# Mutations in a minibinder designed against the molybdopterin synthase catalytic subunit

The starting design was a 63-residue, three-helix minibinder that rested its first and third helices against a eukaryotic molybdopterin synthase catalytic subunit. All complex structures were predicted, and effects on binding were inferred from their computed scores, not measured.

Target sequence: MADEKTPVQDLVEISSEPLSLGKYVDAVRDARAGAIATFSGTTRNSFQGRVVMQLEYEAYETMAIRQMHIICAEARKRWPIIALACAHRVGIVPIGHESVIVAASSVHRADALLACHFIIDEIKASVPIWKKEIYADGEVWKENAEFFINNSTSRRSGSALHANKELDKRADTEKNDLSHET

Starting design: MTAEEKKELYFDLFDEFFEKYPGKESEVSYDEFLEFMRDFFARKGAPLPSDERIRKLYEMFLV

The predicted pose of the binder on its target:
Amino acid sequence: MADEKTPVQDLVEISSEPLSLGKYVDAVRDARAGAIATFSGTTRNSFQGRVVMQLEYEAYETMAIRQMHIICAEARKRWPIIALACAHRVGIVPIGHESVIVAASSVHRADALLACHFIIDEIKASVPIWKKEIYADGEVWKENAEFFINNSTSRRSGSALHANKELDKRADTEKNDLSHET
Amino acid sequence: MTAEEKKELYFDLFDEFFEKYPGKESEVSYDEFLEFMRDFFARKGAPLPSDERIRKLYEMFLV
């Protein structure tokens, strides 16, 4: 039985193995929680009219883990969260398989849902992970949307969407990977 | 600069920082970090990032 003084825990992983949702749900399970919210990012079979065969991810693990912990700490400043888990897969991620999983538990569902949404948006915006898209006809490296100073100049304008409505995220989080188009 | 070249540049940056300050990240001042950044980017022939980006990177090293 966990005591009432159990430290707040954030599970953060970078993994070369397939991610299992059940692991991260179990990591955030708690008798105090009335809600668990999750997000799973998966590889689509197409991008901009090209057939995607698979994605390959590389991360600077130490810095990726540090930044994911910073994101979790920021989420806890905003919402009363019981437990957090987030994991990013590296190496080859086949079509339909998970590249990223986020789980959050809280007493009330709104907090878990909001934290989960915030965390995935921040992971995509700021964690040093590079994605290579492997198409039937070639390969293209991509960077996280807003991490690097050498993003296309058009991306500076797009970032303003976060300024005033942390909860008003478009249902097109994957669209950030398409931000090359200005 | 291609995305692959940027990845390699930042991997080199992170490697050099940890080699220079092994286990001492919390002891590095912003001014020391800025000097490290200026030296690194000058040696690589790459433009120094904006002040905002440098501060975000600094935060990541402090954990």

Along binder helix 1, A3 and E4 lay against target W141, while K6 and K7 formed salt bridges with target E143 and E58, respectively. The binder's Y10, F11, F14 and F18 covered a surface including target Y60, M63, W130 and F148, and binder D15 hydrogen-bonded to target Y60. Binder E25, in a loop, paired with target R66. From helix 3, R53 reached target F147 to I149, and M60 and F61 met target M63.

Each mutant was made from, and compared with, the best design up to that point, called the working design. Mutations always refer to the binder.

## K56R and V63M

The modelled interface improved with K56R and V63M. The C-terminal valine had contacted only target R66, whereas the longer methionine also reached H69 and I70 on the same target helix. In helix 3, R56 grazed target E122 and S126, where lysine had found no stable partner. The binder shifted, and its M60 gained a backbone hydrogen bond to target R66. The added nonpolar contact may have helped, although neither mutation was tested alone. Both were carried forward.

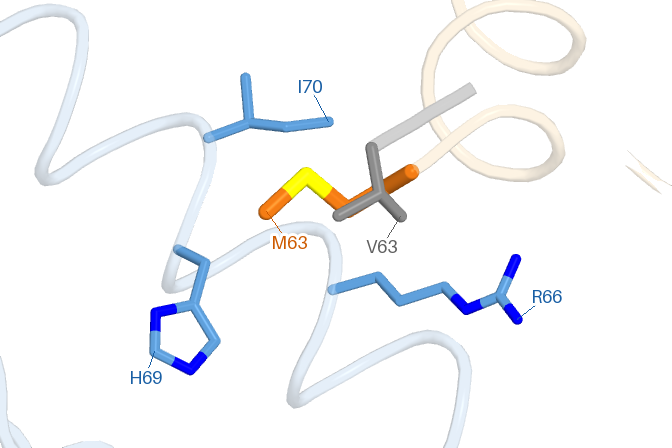
V63M beside target R66, H69 and I70, with the old side chain in gray, the new one in orange and target residues in blue. Only one of the repeated predictions is pictured each time, with dashes for its possible hydrogen bonds; the text goes by what most predictions agree on, which may be fewer bonds.

## A3K and K7N

The mutant carrying A3K and K7N ranked far lower and was discarded. It could not be placed reliably on the target. Previously, A3 had fitted against target W141 and K142, and K7 had lain along target W130 while pairing with E58. Asparagine lacks the charge and reach for that role, and lysine at position 3 may have been repelled by target K142.

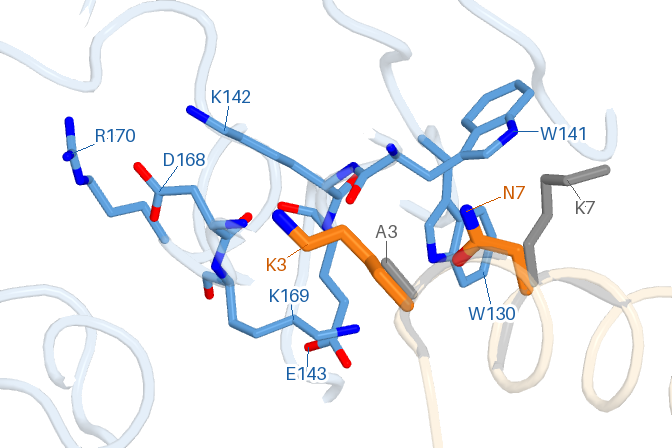
K7N and A3K laid onto the earlier design's pose, near target W130, W141, K142 and E143.

## A3D, F14H, M60I and M63D

Computed binding went down with A3D, F14H, M60I and M63D. The binder adopted a different pose, in which D3 hydrogen-bonded to the backbone of target K131 and I60 retained methionine's partners. However, H14 only skimmed target Y60 and M63, and D63 gave up target H69 and I70, keeping a faint contact with R66. Putting polar groups at these two hydrophobic contacts was a plausible cause. None of the mutations was kept.

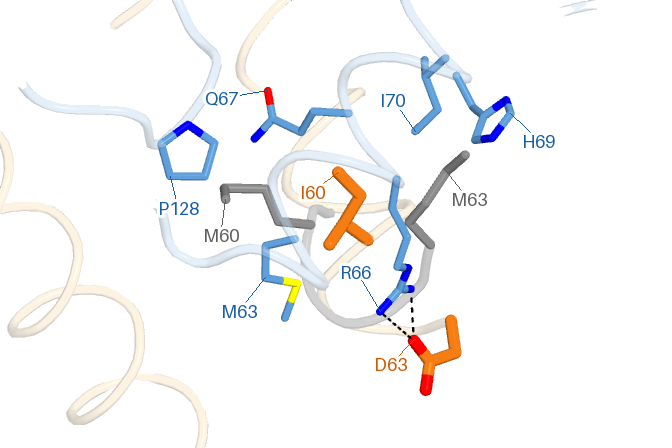
M60I and M63D with target M63, R66, Q67, H69, I70 and P128.

## E59L and F61Y

Together, E59L and F61Y left the ranking essentially unchanged. In helix 3, L59 made less contact with target I70 than glutamate had. Y61 behaved like phenylalanine, lying against target M63 and preserving the backbone hydrogen bond to target R66, so its hydroxyl appeared to add little. The working design stayed as it was.

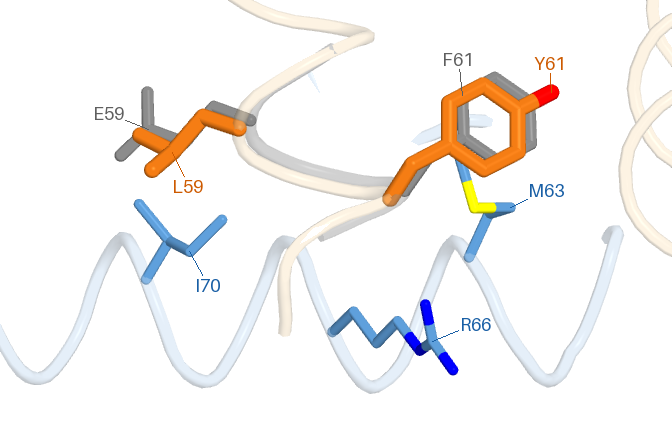
F61Y and E59L near target M63, R66 and I70.

## I54R and F61L

With I54R and F61L, the modelled interface deteriorated, and the pair was dropped. Position 54 had no lasting target contact before or after, and L61 kept phenylalanine's interactions with target M63 and R66. The losses came elsewhere, as binder Y10 and R53 both disengaged from target F147. One or both mutations may have altered how helix 3 sat within the binder.

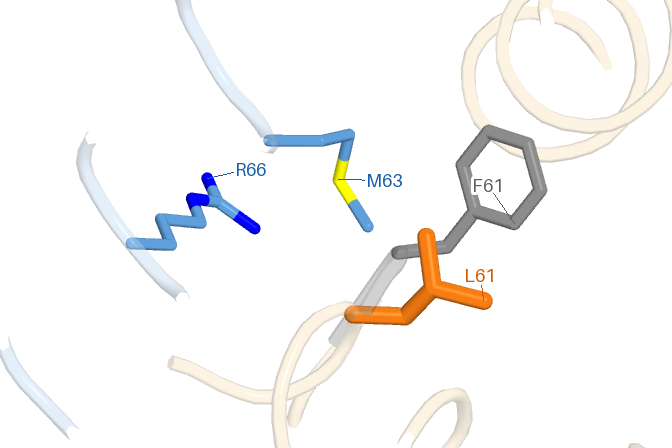
F61L beside target M63 and R66.

## S50P and R53L

The combination of S50P and R53L was superior by the score and became the working design. R53 had contacted target F147 and hydrogen-bonded to its backbone. Leucine gave up that bond but lay against both F147 and F148, a reasonable match for this aromatic target loop, although binder Y10 lost its contact with F147. Neither serine nor proline at position 50 engaged the target steadily. Proline may have stiffened the loop before helix 3, but its contribution was not separated here.

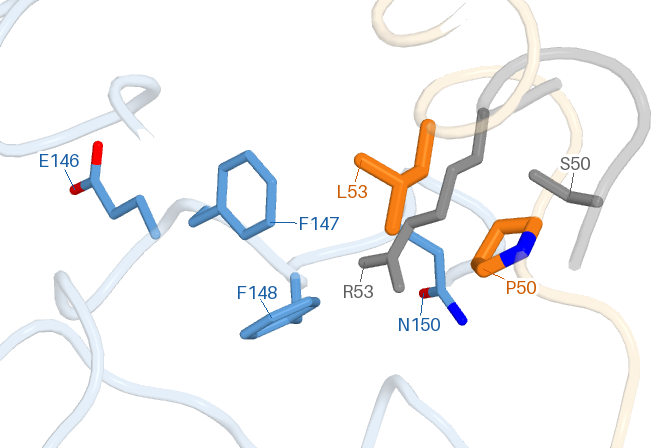
R53L and S50P with target E146, F147, F148 and N150.

## E52A

On its own, E52A made no appreciable difference to computed binding. This helix 3 glutamate had only brushed target N151, and alanine settled against it more closely. The contact seemed to count for little, and the mutation was not adopted at this step.

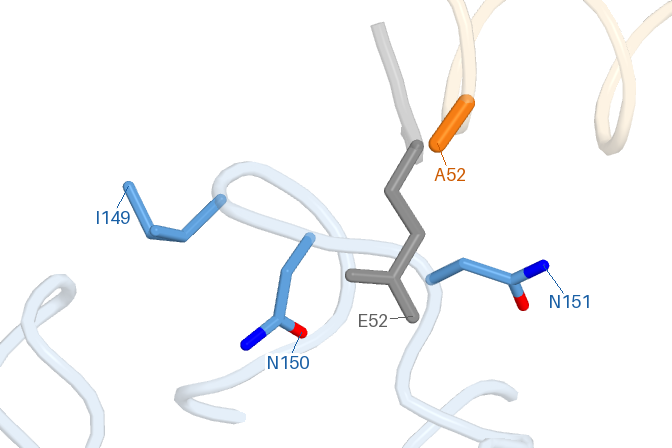
E52A near target I149, N150 and N151.

## D15F and E52L

Computed binding fell sharply with D15F and E52L, which were rejected. No dependable binding pose emerged. In helix 1, D15 had held target Y60 through hydrogen bonds that a phenylalanine side chain cannot make, whereas E52 had made only a marginal contact with target N151. Since position 52 had tolerated alanine, D15F was the likelier cause, though an effect of the leucine could not be excluded.

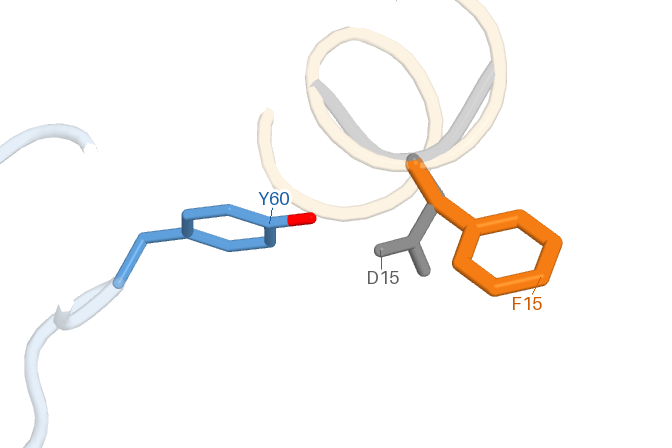
D15F laid onto the earlier design's pose, beside target Y60.

## Y10M, R56I, M60N and M63V

The mutant combining Y10M, R56I, M60N and M63V was far inferior by the score and was set aside. Its position on the target was uncertain. In the working design, Y10 had met target W130 and F148, R56 had met target S126, and M60 had nestled among target M63, Q67 and F147. A polar residue at position 60 and a terminus less able to reach target H69 and I70 could both have been costly, but no single cause was isolated.

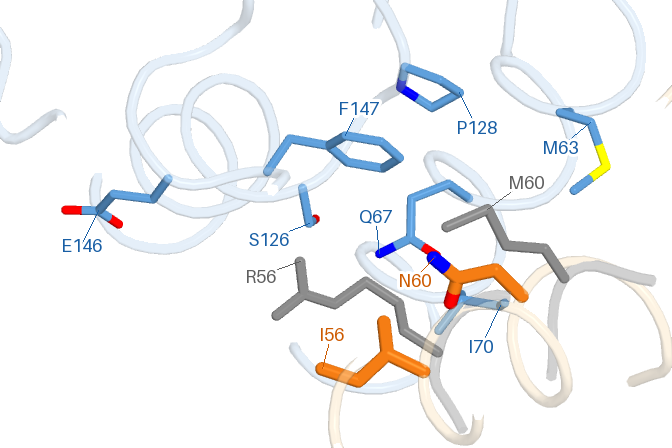
M60N and R56I laid onto the earlier design's pose, near target M63, Q67, S126 and F147.

## A3V and P50S

The ranking held about level with A3V and P50S, and the working design was retained. V3 added target E143 to alanine's partners, W141 and K142. The restored S50 lightly touched target N151, while binder L53 lost target F148. These changes may have offset each other or may each have been negligible.

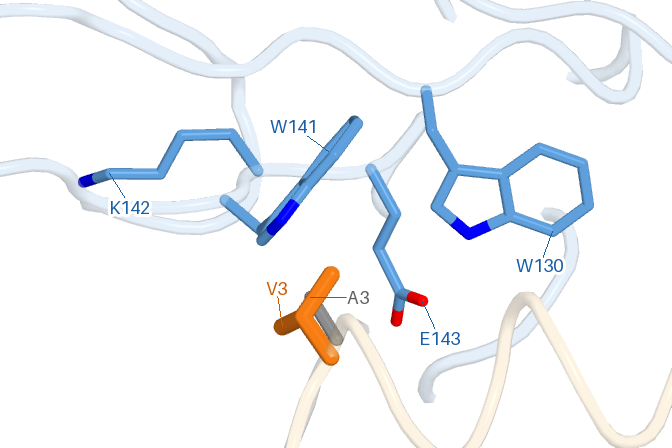
A3V with the old binder laid onto the new pose, near target W130, W141, K142 and E143.

## L57I

The single mutation L57I ranked higher and was carried forward. In helix 3, leucine had made glancing contacts with target M63 and F147, and isoleucine kept only the former, so the contacts did not explain the gain. The pose shifted, suggesting that the differently branched side chain may have adjusted the seating of the helix.

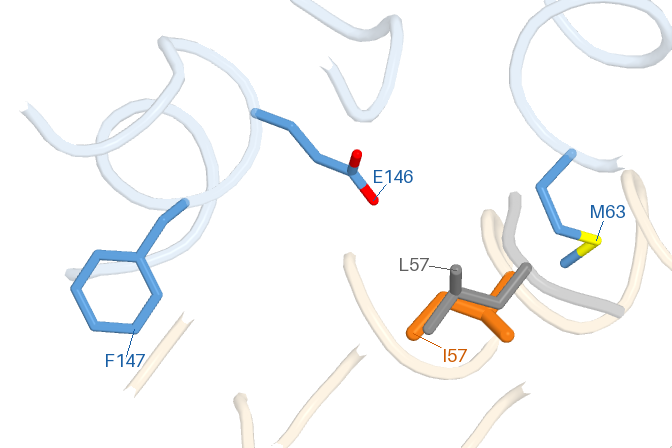
L57I with target M63, E146 and F147.

## F18Y and F61I

The modelled interface deteriorated greatly with F18Y and F61I, and neither was kept. Y18 still met target Y60, T62 and M63 but lost R66. I61 preserved phenylalanine's contacts, yet the binder moved and its M60 lost the backbone hydrogen bond to target R66. A poorer fit around that arginine was a possible explanation, whether it arose from the added hydroxyl or from the isoleucine.

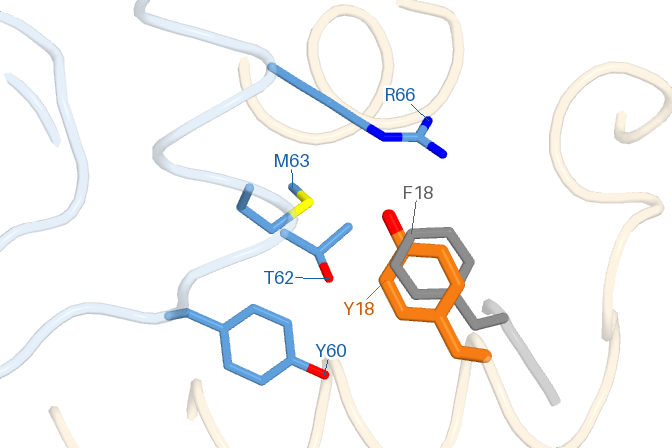
F18Y beside target Y60, T62, M63 and R66.

## F14Y and R56Y

Introducing F14Y and R56Y sent computed binding steeply down, so the working design stood. The prediction gave no trustworthy arrangement of the complex. F14 had rested on target Y60 and M63, where a hydroxyl might be buried without a partner. R56 had lain against target S126, where a rigid ring might fit poorly. Either change could have been responsible.

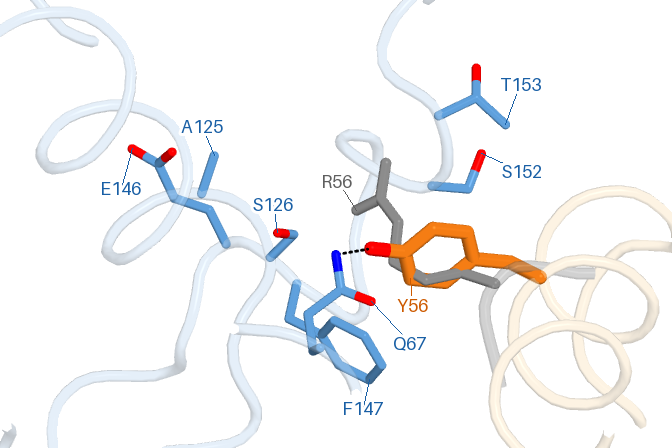
R56Y near target Q67, A125, S126 and F147.

## E59D

E59D was roughly equivalent by the score and was not retained. Although the pose shifted, the shorter aspartate remained at the fringe of target I70, as glutamate had been. Together with the earlier leucine mutant, this suggested that little depended on position 59.

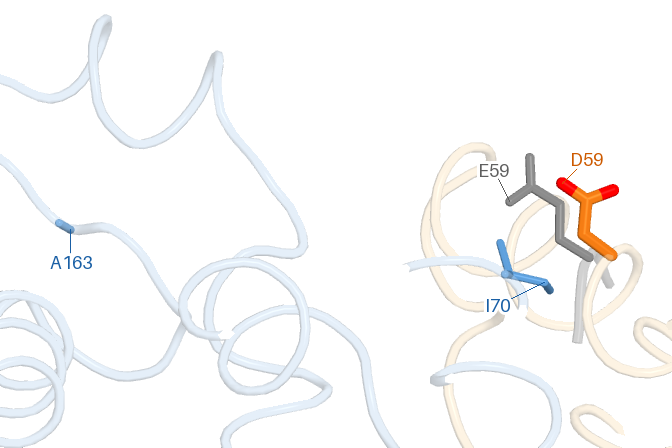
E59D with target I70 and A163.

## F14I and M63W

Computed binding stayed about the same with F14I and M63W. I14 maintained contact with target Y60 and M63, suggesting that an aliphatic side chain could serve there. Binder W63 kept target R66, H69 and I70 and extended to A73. As the binder shifted, its Y10 gained target Y60 and P128 and its P50 gained target I149, but its F18 lost target R66. The new contacts brought no net advantage, and the pair was not adopted.

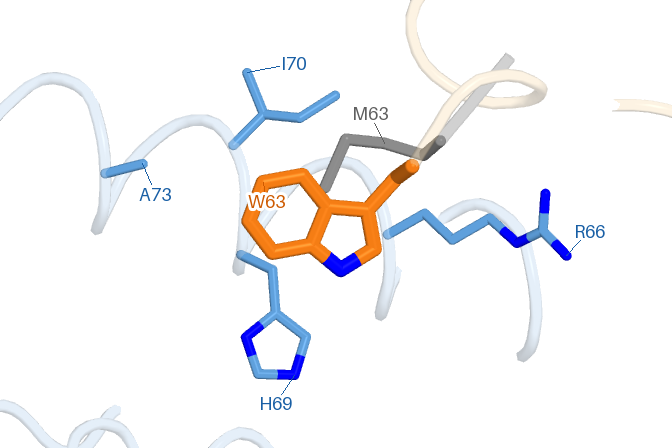
M63W beside target R66, H69, I70 and A73.

## P50S, L53Q, R56K and M63V

The mutant with P50S, L53Q, R56K and M63V ranked lower and was dropped. Position 50 lost target N151, position 56 lost target S126, and the shortened terminal side chain lost target H69. In the shifted pose, binder Q53 and I57 both reached target F148, whereas L53 had lacked a persistent contact in the working design's model. The losses apparently outweighed these gains, consistent with the earlier benefit of K56R and V63M together.

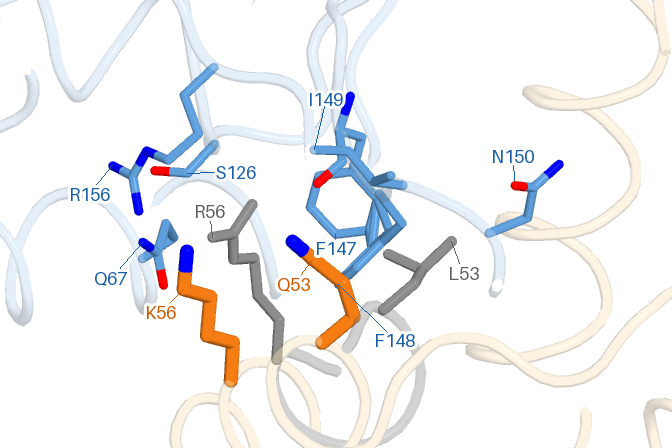
L53Q and R56K near target S126, F147, F148 and I149.

## A3V, F33Y, L48Y and E52A

Computed binding went up with A3V, F33Y, L48Y and E52A, and all were carried forward. V3 touched target K142 and E143 just as alanine had, and A52 lost a slight contact with target N150. Positions 33, in helix 2, and 48, in a loop, had no stable target partner before or after. The pose shifted, but direct contacts did not account for the improvement. Because A3V and E52A had appeared in neutral mutants, an indirect effect of the tyrosines was possible but unproven.

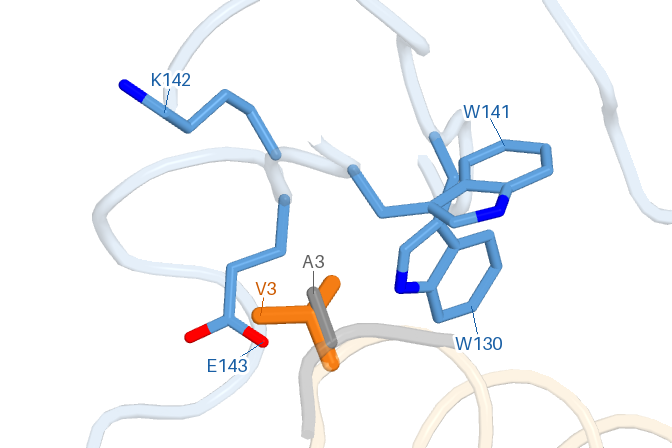
A3V with target W130, W141, K142 and E143.

## D15S and F61Y

The D15S and F61Y mutant ranked far lower and was rejected. Its placement was too uncertain to assign contacts. D15 had hydrogen-bonded to target Y60, and F61 had engaged target M63 and R66. Since F61Y had been tolerated in an earlier background, the result pointed to D15S, whose short, uncharged side chain probably could not sustain aspartate's bonds.

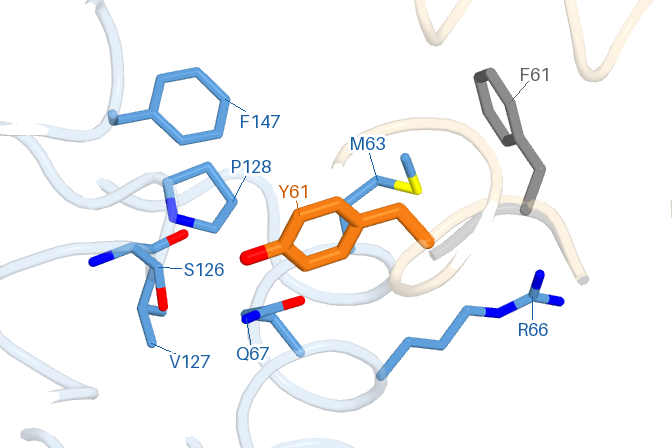
F61Y laid onto the earlier design's pose, near target M63, R66, Q67 and P128.

## The final design

The best design carried A3V, F33Y, L48Y, S50P, E52A, R53L, K56R, L57I and V63M. It ranked far higher than the starting design, and its interface was predicted with confidence.

Final sequence: MTVEEKKELYFDLFDEFFEKYPGKESEVSYDEYLEFMRDFFARKGAPYPPDALIRRIYEMFLM

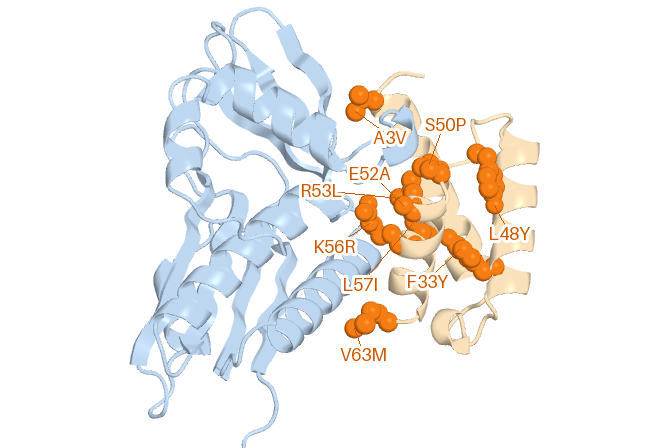
The whole final complex, with the target in pale blue, the binder in pale orange and side chains that differ from the start as orange spheres.

## What the predictions favored

On binder helix 1, the predictions favored a hydrophobic face, with Y10 against target F148 and with F11, F14 and F18 spread over target Y60, M63 and W130. Beside it lay polar anchors: binder D15 hydrogen-bonded to target Y60, while binder K7 and E25 formed salt bridges with target E58 and R66, respectively. F11 and E25 were never varied, so their roles rested on contacts alone.

At the binder's other end, the favored arrangement placed M60 and F61 against target M63, both with backbone hydrogen bonds to target R66. It also included a large hydrophobic terminal residue, methionine or tryptophan, reaching target H69 and I70, an arginine at position 56 beside target S126, and a leucine at 53 near target F147 and F148. Isoleucine was preferred to leucine at 57 despite making little contact, and position 59 was permissive.

The changes to avoid, all inferred from mutants with several mutations, were replacing D15 or K7, adding polarity at binder positions 14, 18 or 60, introducing charge at 3 or 54, placing isoleucine or tyrosine at 56, removing the aromatic ring at 61, and shortening the terminal side chain.